# Fitting a Helical Minibinder to a SufE Family Protein

How do you cover a patch of hydrophobic side chains when charged groups sit right beside it? Burying the greasy surface is favorable, but stripping water from a charge is costly unless a partner takes its place. That is the problem posed by our target, a SufE family protein from a Chloroflexota bacterium.

Here is the target sequence: MLACQLSSGNQAPVDNVPEPLIQILEELDSLDRVERAQYLLEMSDDFEEVPEEIATRPFPENRRVPKCESEAFIWAQDRDDGTLKFHYAVENPLGISARAMSVILDETMSGQPLDQVASVPPDIVHRIFGRQLSMGKGEGLAAMVELTSFEARQKLRGR

And here is the starting minibinder, 63 residues long: MKLTFEEKRKIIIEIIREMAKENPEIAEFVEKKDFNDEQIIKLLAKNYKKYKKKIDEVLDLLI

Co-folded model of the target and the binder:
């Protein structure tokens, strides 16, 4: 087992990811296109924007997600237990995918072990939104995942 | 992509109106002129089997 952990080049990063993420990905895998759209719309309706004590408009450019057509922003808040609470903003009110991604990331990554959050691969966007996701939309959504994981990596490095 | 969300919305409505020409139930939906995203997705779900190609195009734009 120890040798497998160190030499696990054939072990996918998804294996060491938060359990709630695994559960959501498995739910989405079972859905057809229309069921997935309904699921994602429902998630997007749960979106809560970053609270004012953390950030107010205009949002700082260093929190902007690059290449995101919905103009998403990301913050990580330290929690007492050493984990992070993630917050997002999405400027475009019609941005279903960015708001759904924000809710999913918060629900599956906030409060989770930092090493697991840091290991989440950005290609989960294709399991969430489907393989037909346009390259442009996919880049922005993948950047949301990448930046969320990056916050956890930075927290680990600061220990 | 280069399309704005408003431009995407216009295309979505046009596709739905093409289906409305062939389907009285969809035509009745269009007549209400109240197109929130939930109502659109519910309409698409109900009609997916018959209009799969057009509905796939709408979902690509909407989501």
């Amino acid at each position: 087992m120890l040798a497998c952990q160190l030499s696990s080049g054939n072990q996918a990063p998804v294996d060491n990811v938060p359990e709630p993420l695994i559960q959501i990905l498995e739910e989405l895998d079972s859905l057809d296109r229309v069921e997935r759209a309904q699921y994602l719309l429902e998630m997007s309706d749960d979106f809560e924007e970053v609270p004012e004590e953390i950030a107010t408009r205009p949002f700082p450019e260093n929190r902007r997600v690059p290449k995101c057509e919905s103009e998403a922003f990301i913050w990580a808040q330290d929690r007492d237990d050493g984990t992070l609470k993630f917050h997002y903003a999405v400027e475009n009110p019609l941005g279903i995918s960015a708001r759904a991604m924000s809710v999913i990331l918060d629900e599956t990554m906030s409060g989770q072990p930092l090493d697991q959050v840091a290991s989440v691969p950005p290609d989960i966007v294709h399991r969430i939104f489907g393989r037909q996701l346009s390259m442009g939309k996919g880049e922005g959504l993948a950047a949301m995942v990448e930046l969320t994981s990056f916050e956890a990596r930075q927290k680990l490095r600061g220990r | 992509m280069k399309l704005t969300f408003e431009e995407k919305r216009k295309i979505i409505i046009e596709i739905i109106r093409e289906m409305a020409k062939e389907n009285p139930e969809i035509a009745e939906f269009v007549e209400k002129k109240d197109f929130n995203d939930e109502q659109i997705i519910k309409l698409l779900a109900k009609n997916y089997k018959k209009y799969k190609k057009k509905i796939d195009e709408v979902l690509d734009l909407l989501i």

All the structures and binding outcomes here come from computation, and none from measurement. A script chooses the mutations, and each variant is built on and compared with the best design so far, which I call the reference.

## The binder's two ends

We begin with aspartate 60 to histidine and isoleucine 63 to valine. Asp60, on the binder's fourth helix, forms a salt bridge with target Arg33. The terminal Ile63 rests against target Ala37 and Ile96, with backbone hydrogen bonds to Ser97 and Lys137.

The result is a predicted loss, and the variant has no reliable pose. Giving up the salt bridge is a plausible cost, though the shorter valine may contribute.

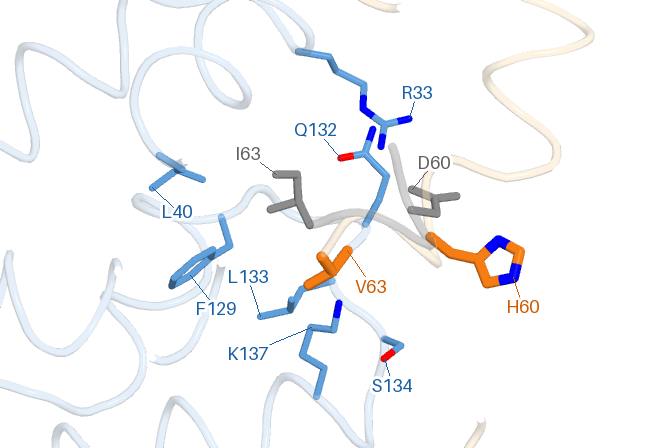
Aspartate 60 to histidine and isoleucine 63 to valine, overlaid on the reference pose near target Arg33, Phe129 and Lys137, with old side chains gray, new ones orange and target residues blue. Only one of the repeated predictions is pictured each time, with dashes for its possible hydrogen bonds; the text follows the consensus of the predictions, so the two can differ.

On the first helix, we try phenylalanine 5 to leucine and lysine 8 to valine. Phe5 lies against target Glu69, Asn92, Leu94 and Gly95, while Lys8 pairs with Glu69 and sits near the like charge of target Lys137.

Predicted binding is reduced, and the binder's placement becomes uncertain. Losing the ring and the salt bridge probably outweighs any relief from repulsion.

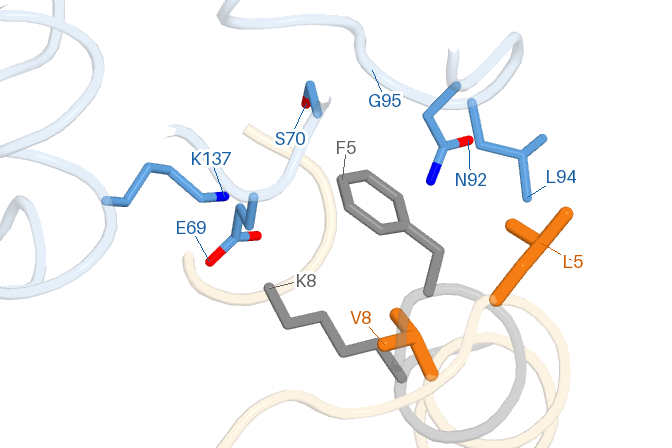
Phenylalanine 5 to leucine and lysine 8 to valine, overlaid on the reference pose near target Glu69, Asn92, Leu94 and Lys137.

## The third helix

Next comes glutamate 38 to histidine, on the binder's third helix, where the glutamate leans on target Leu41.

This is a predicted gain, and the variant becomes the reference. His38 keeps that contact and adds a hydrogen bond to target Asp45. A hydrogen bond donor likely suits this acidic neighborhood better than another carboxylate does.

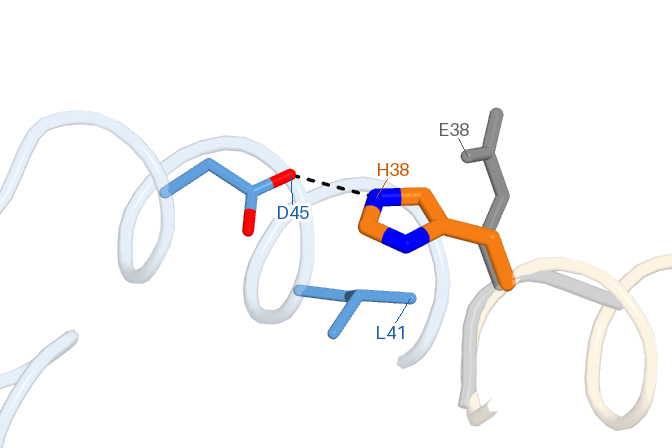
Glutamate 38 to histidine, beside target Leu41 and Asp45.

Now take isoleucine 41 to phenylalanine with isoleucine 63 to valine. Binder Ile41 nestles against target Ala37, Gln38 and Leu41, and binder Ile63 against target Ala37 and Ile96.

The variant is far inferior by the score, with no dependable structure for the complex. A rigid ring may crowd the target's helix, but Val63 has now appeared in both this loss and an earlier one, so either mutation could be responsible.

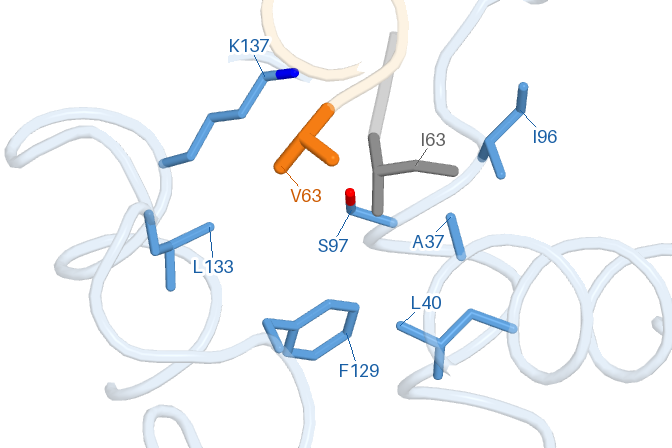
Isoleucine 63 to valine, among target Ala37, Leu40, Ile96 and Phe129.

What about tyrosine 48 to leucine on its own? The tyrosine covers target Val34.

This mutation is predicted to impair binding severely, leaving no trustworthy pose. Hydrophobicity alone seems insufficient here; the position may need a longer reach or a polar tip.

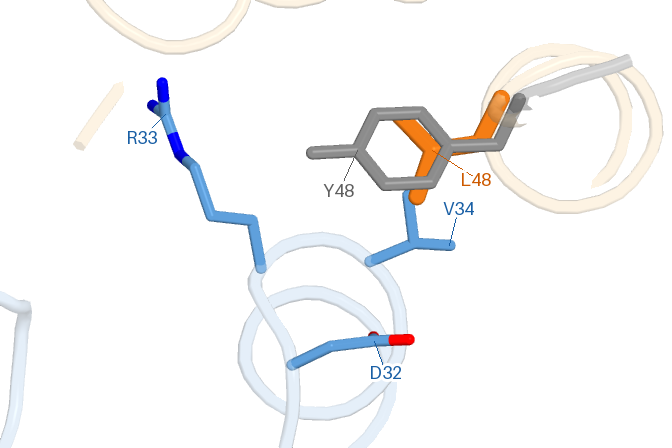
Tyrosine 48 to leucine, overlaid on the reference pose near target Asp32, Arg33 and Val34.

We then pair histidine 38 to asparagine with isoleucine 41 to glutamine. His38 touches target Leu41 and bonds to Asp45, while Ile41 meets target Ala37, Gln38 and Leu41.

A large predicted loss follows, and the binder cannot be placed with confidence. Asparagine may fall short of target Asp45, and glutamine may bury an unpaired amide, but we cannot separate the two effects.

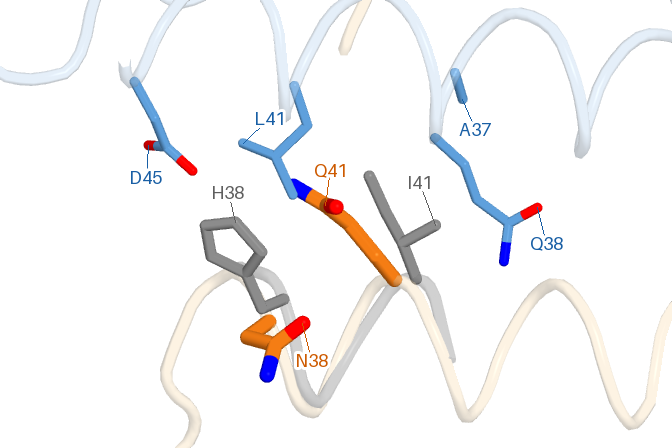
Histidine 38 to asparagine and isoleucine 41 to glutamine, overlaid on the reference pose near target Ala37, Gln38, Leu41 and Asp45.

Consider aspartate 37 to asparagine with tyrosine 48 to arginine. In the current reference, Asp37 contacts target Leu41, and Tyr48 contacts target Val34.

Predicted binding is improved, so both mutations carry forward. Asn37 stays against target Leu41, Arg48 forms a salt bridge with target Asp32, and binder Leu59 picks up target Ala37. Arginine offers the reach and polar tip that leucine lacks, which may explain the gain, although removing the charge at binder position 37 could also help.

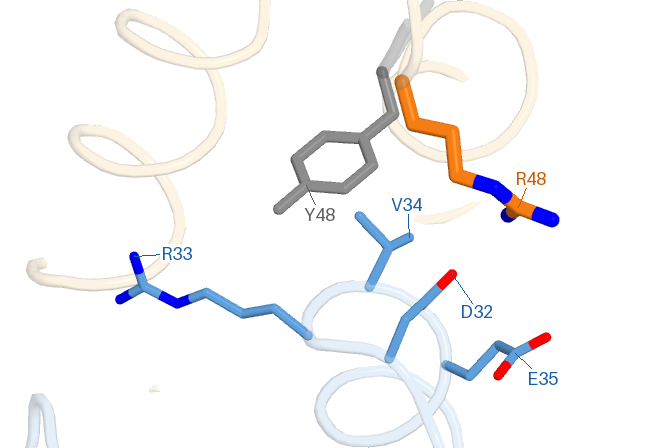
Tyrosine 48 to arginine, near target Asp32, Arg33, Val34 and Glu35.

## The rim and the hydrophobic patches

Lysine 42 to aspartate reverses a charge on the third helix, at a residue with no consistent target contact.

Predicted binding is essentially unchanged, and the reference keeps its lysine. Asp42 only grazes target Gln38, so it probably remains mostly in water.

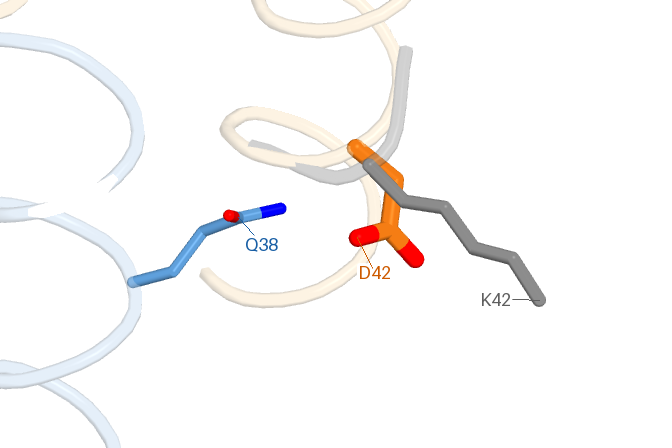
Lysine 42 to aspartate, near target Gln38.

The next variant combines glutamate 6 to aspartate with leucine 62 to glutamate. Glu6, on the first helix, has no regular partner on the target; Leu62, on the fourth, presses against target Ile96.

Here predicted binding is sharply reduced, and no convincing pose emerges. I suspect the carboxylate placed against a hydrophobic side chain, though that mutation is not tested alone.

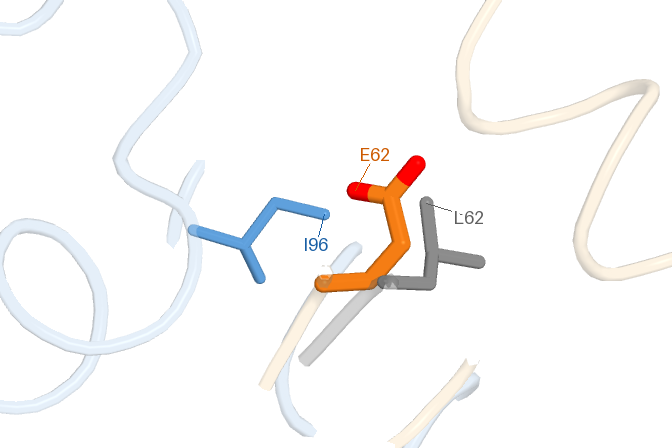
Leucine 62 to glutamate, beside target Ile96.

Glutamine 39 to glutamate adds a charge to the third helix, where the glutamine makes no lasting contact with the target.

The two designs are about level by the score, and the reference stands. Glu39 also stays clear of the target, which presumably explains the indifference.

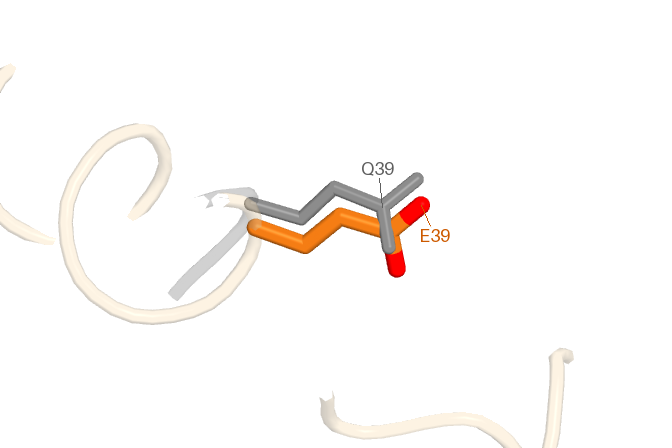
Glutamine 39 to glutamate, with no target residue close enough to draw.

Now we try isoleucine 41 to methionine and alanine 45 to valine. Ile41 sits on target Ala37, Gln38 and Leu41, while Ala45 just brushes target Val34.

There is no clear predicted gain or loss, and neither mutation is kept. Met41 holds the same partners, binder Val45 and Arg48 settle onto target Val34, and binder Ile63 reaches target Phe129. Notice that extra contacts need not make a better prediction.

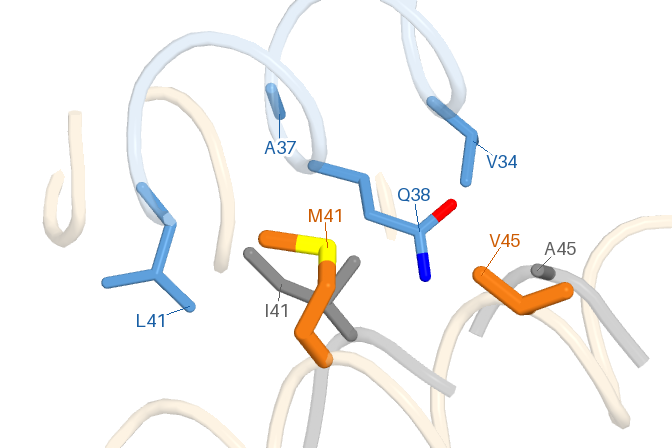
Isoleucine 41 to methionine and alanine 45 to valine, facing target Val34, Ala37, Gln38 and Leu41.

Glutamate 6 to aspartate returns, this time with leucine 62 to isoleucine. Of the original pair, only Leu62 steadily touches the target, at Ile96.

This variant is inferior by the score. Asp6 remains unengaged and Ile62 merely skims target Ile96, even as binder Arg48 gains target Val34 and binder Ile63 gains target Leu40 and Phe129. Leucine and isoleucine are isomers, so shape probably matters here as well as hydrophobicity.

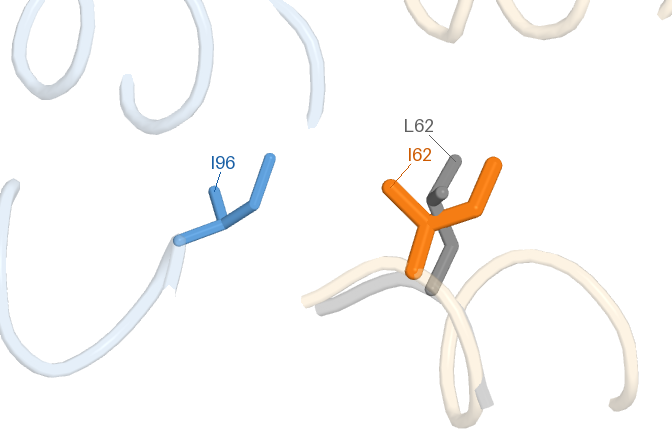
Leucine 62 to isoleucine, beside target Ile96.

## Around target Val34, Gln38 and Ile96

We move to isoleucine 41 to leucine with isoleucine 55 to threonine. Ile41 contacts target Ala37, Gln38 and Leu41, and Ile55, on the fourth helix, lightly touches target Val34.

The pair is predicted to improve binding, and both mutations enter the reference. Each new side chain keeps its predecessor's contacts. Binder Arg48 gains target Val34, while binder Leu59 leaves target Ala37 and binder Ile63 loses its backbone bond to target Ser97. These contacts do not explain the gain, and neither mutation can claim it alone.

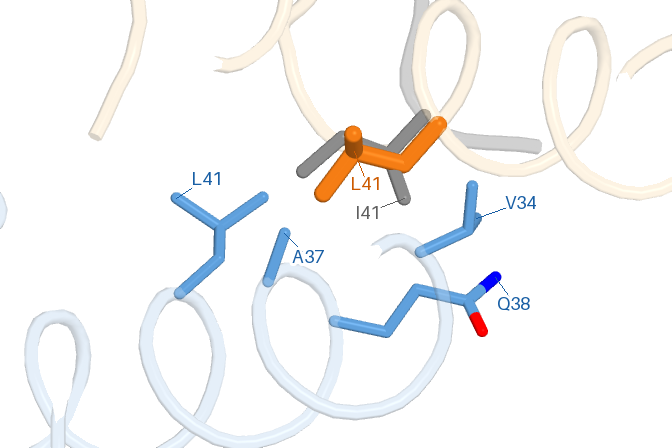
Isoleucine 41 to leucine, facing target Val34, Ala37, Gln38 and Leu41.

In this background we revisit lysine 42 to aspartate, with the lysine now just reaching target Gln38.

Predicted binding holds about steady, so Lys42 stays. Asp42 does form a hydrogen bond to target Gln38, but such a bond may do little more than replace one to water.

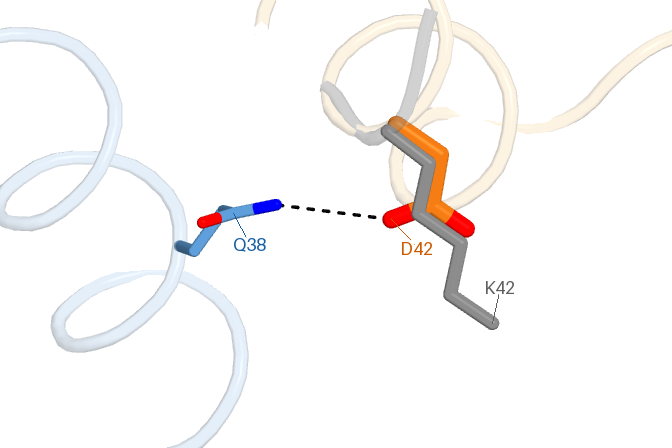
Lysine 42 to aspartate, alongside target Gln38.

Next are leucine 44 to phenylalanine and alanine 45 to phenylalanine, on the third helix. Both original residues graze target Val34, and Ala45 also brushes target Gln38.

The predicted loss is large. Phe44 has no steady target contact, Phe45 lies on target Val34, and binder Ile63 regains its bond to target Ser97. Given that valine is tolerated at position 45 in an earlier variant, the rings may simply be too bulky for these closely spaced helices.

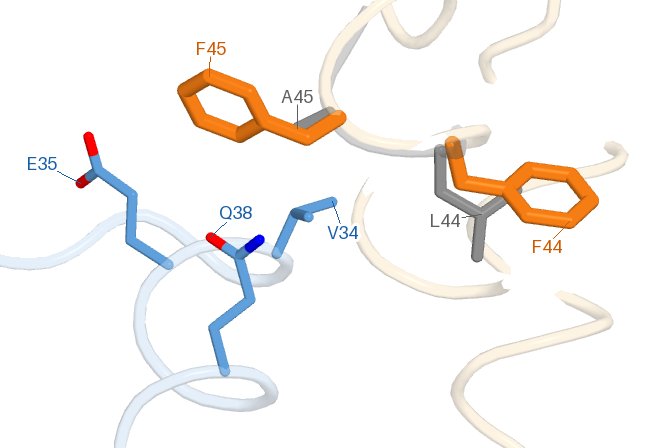
Leucine 44 and alanine 45, each to phenylalanine, near target Val34, Glu35 and Gln38.

Take arginine 48 to tyrosine with leucine 62 to glutamate. Arg48 pairs with target Asp32 and rests on Val34, while Leu62 covers target Ile96.

Together they are predicted to impair binding greatly, and the pose is unreliable. The variant gives up a salt bridge and again puts a charge at a hydrophobic contact; both probably cost something.

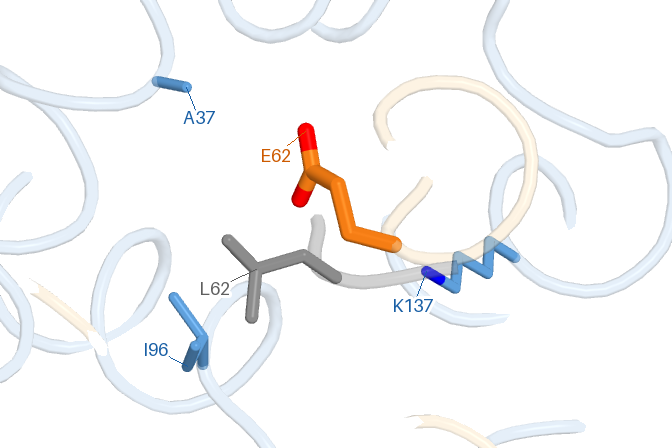
Leucine 62 to glutamate, overlaid on the reference pose near target Ala37, Ile96 and Lys137.

## The whole interface

The best design overall carries Asn37, His38, Leu41, Arg48 and Thr55. It is far superior to the start by the score, and its interface is predicted with confidence.

Here is its sequence: MKLTFEEKRKIIIEIIREMAKENPEIAEFVEKKDFNNHQILKLLAKNRKKYKKKTDEVLDLLI

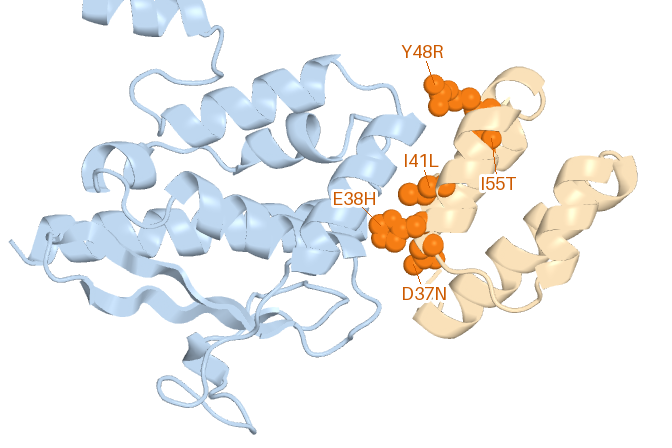
The final complex, with the target pale blue, the binder pale orange and side chains that differ from the start as orange spheres.

So what does this target want? In the middle, the predictions favor aliphatic side chains: leucine at binder position 41 against target Ala37, Gln38 and Leu41, leucine at 62 against target Ile96, and isoleucine at 63 against target Ala37 and Ile96. Binder Phe5 covers the target's loop around Leu94, and binder Leu59, never mutated, covers target Arg33 and Val34.

Around that core, they favor complementary polar groups. Binder His38 bonds to target Asp45, the one gain traced to a single mutation. Binder Arg48 meets target Asp32, binder Lys8 meets target Glu69, and binder Asp56 and Asp60 meet target Arg33. The charge changes tried at binder positions 39 and 42 matter little.

The predictions argue against leucine at binder position 48. With the caution that paired mutations require, they also disfavor glutamate or isoleucine at 62, phenylalanine or glutamine at 41, rings at 44 and 45, valine at 63, and the removal of existing salt bridges.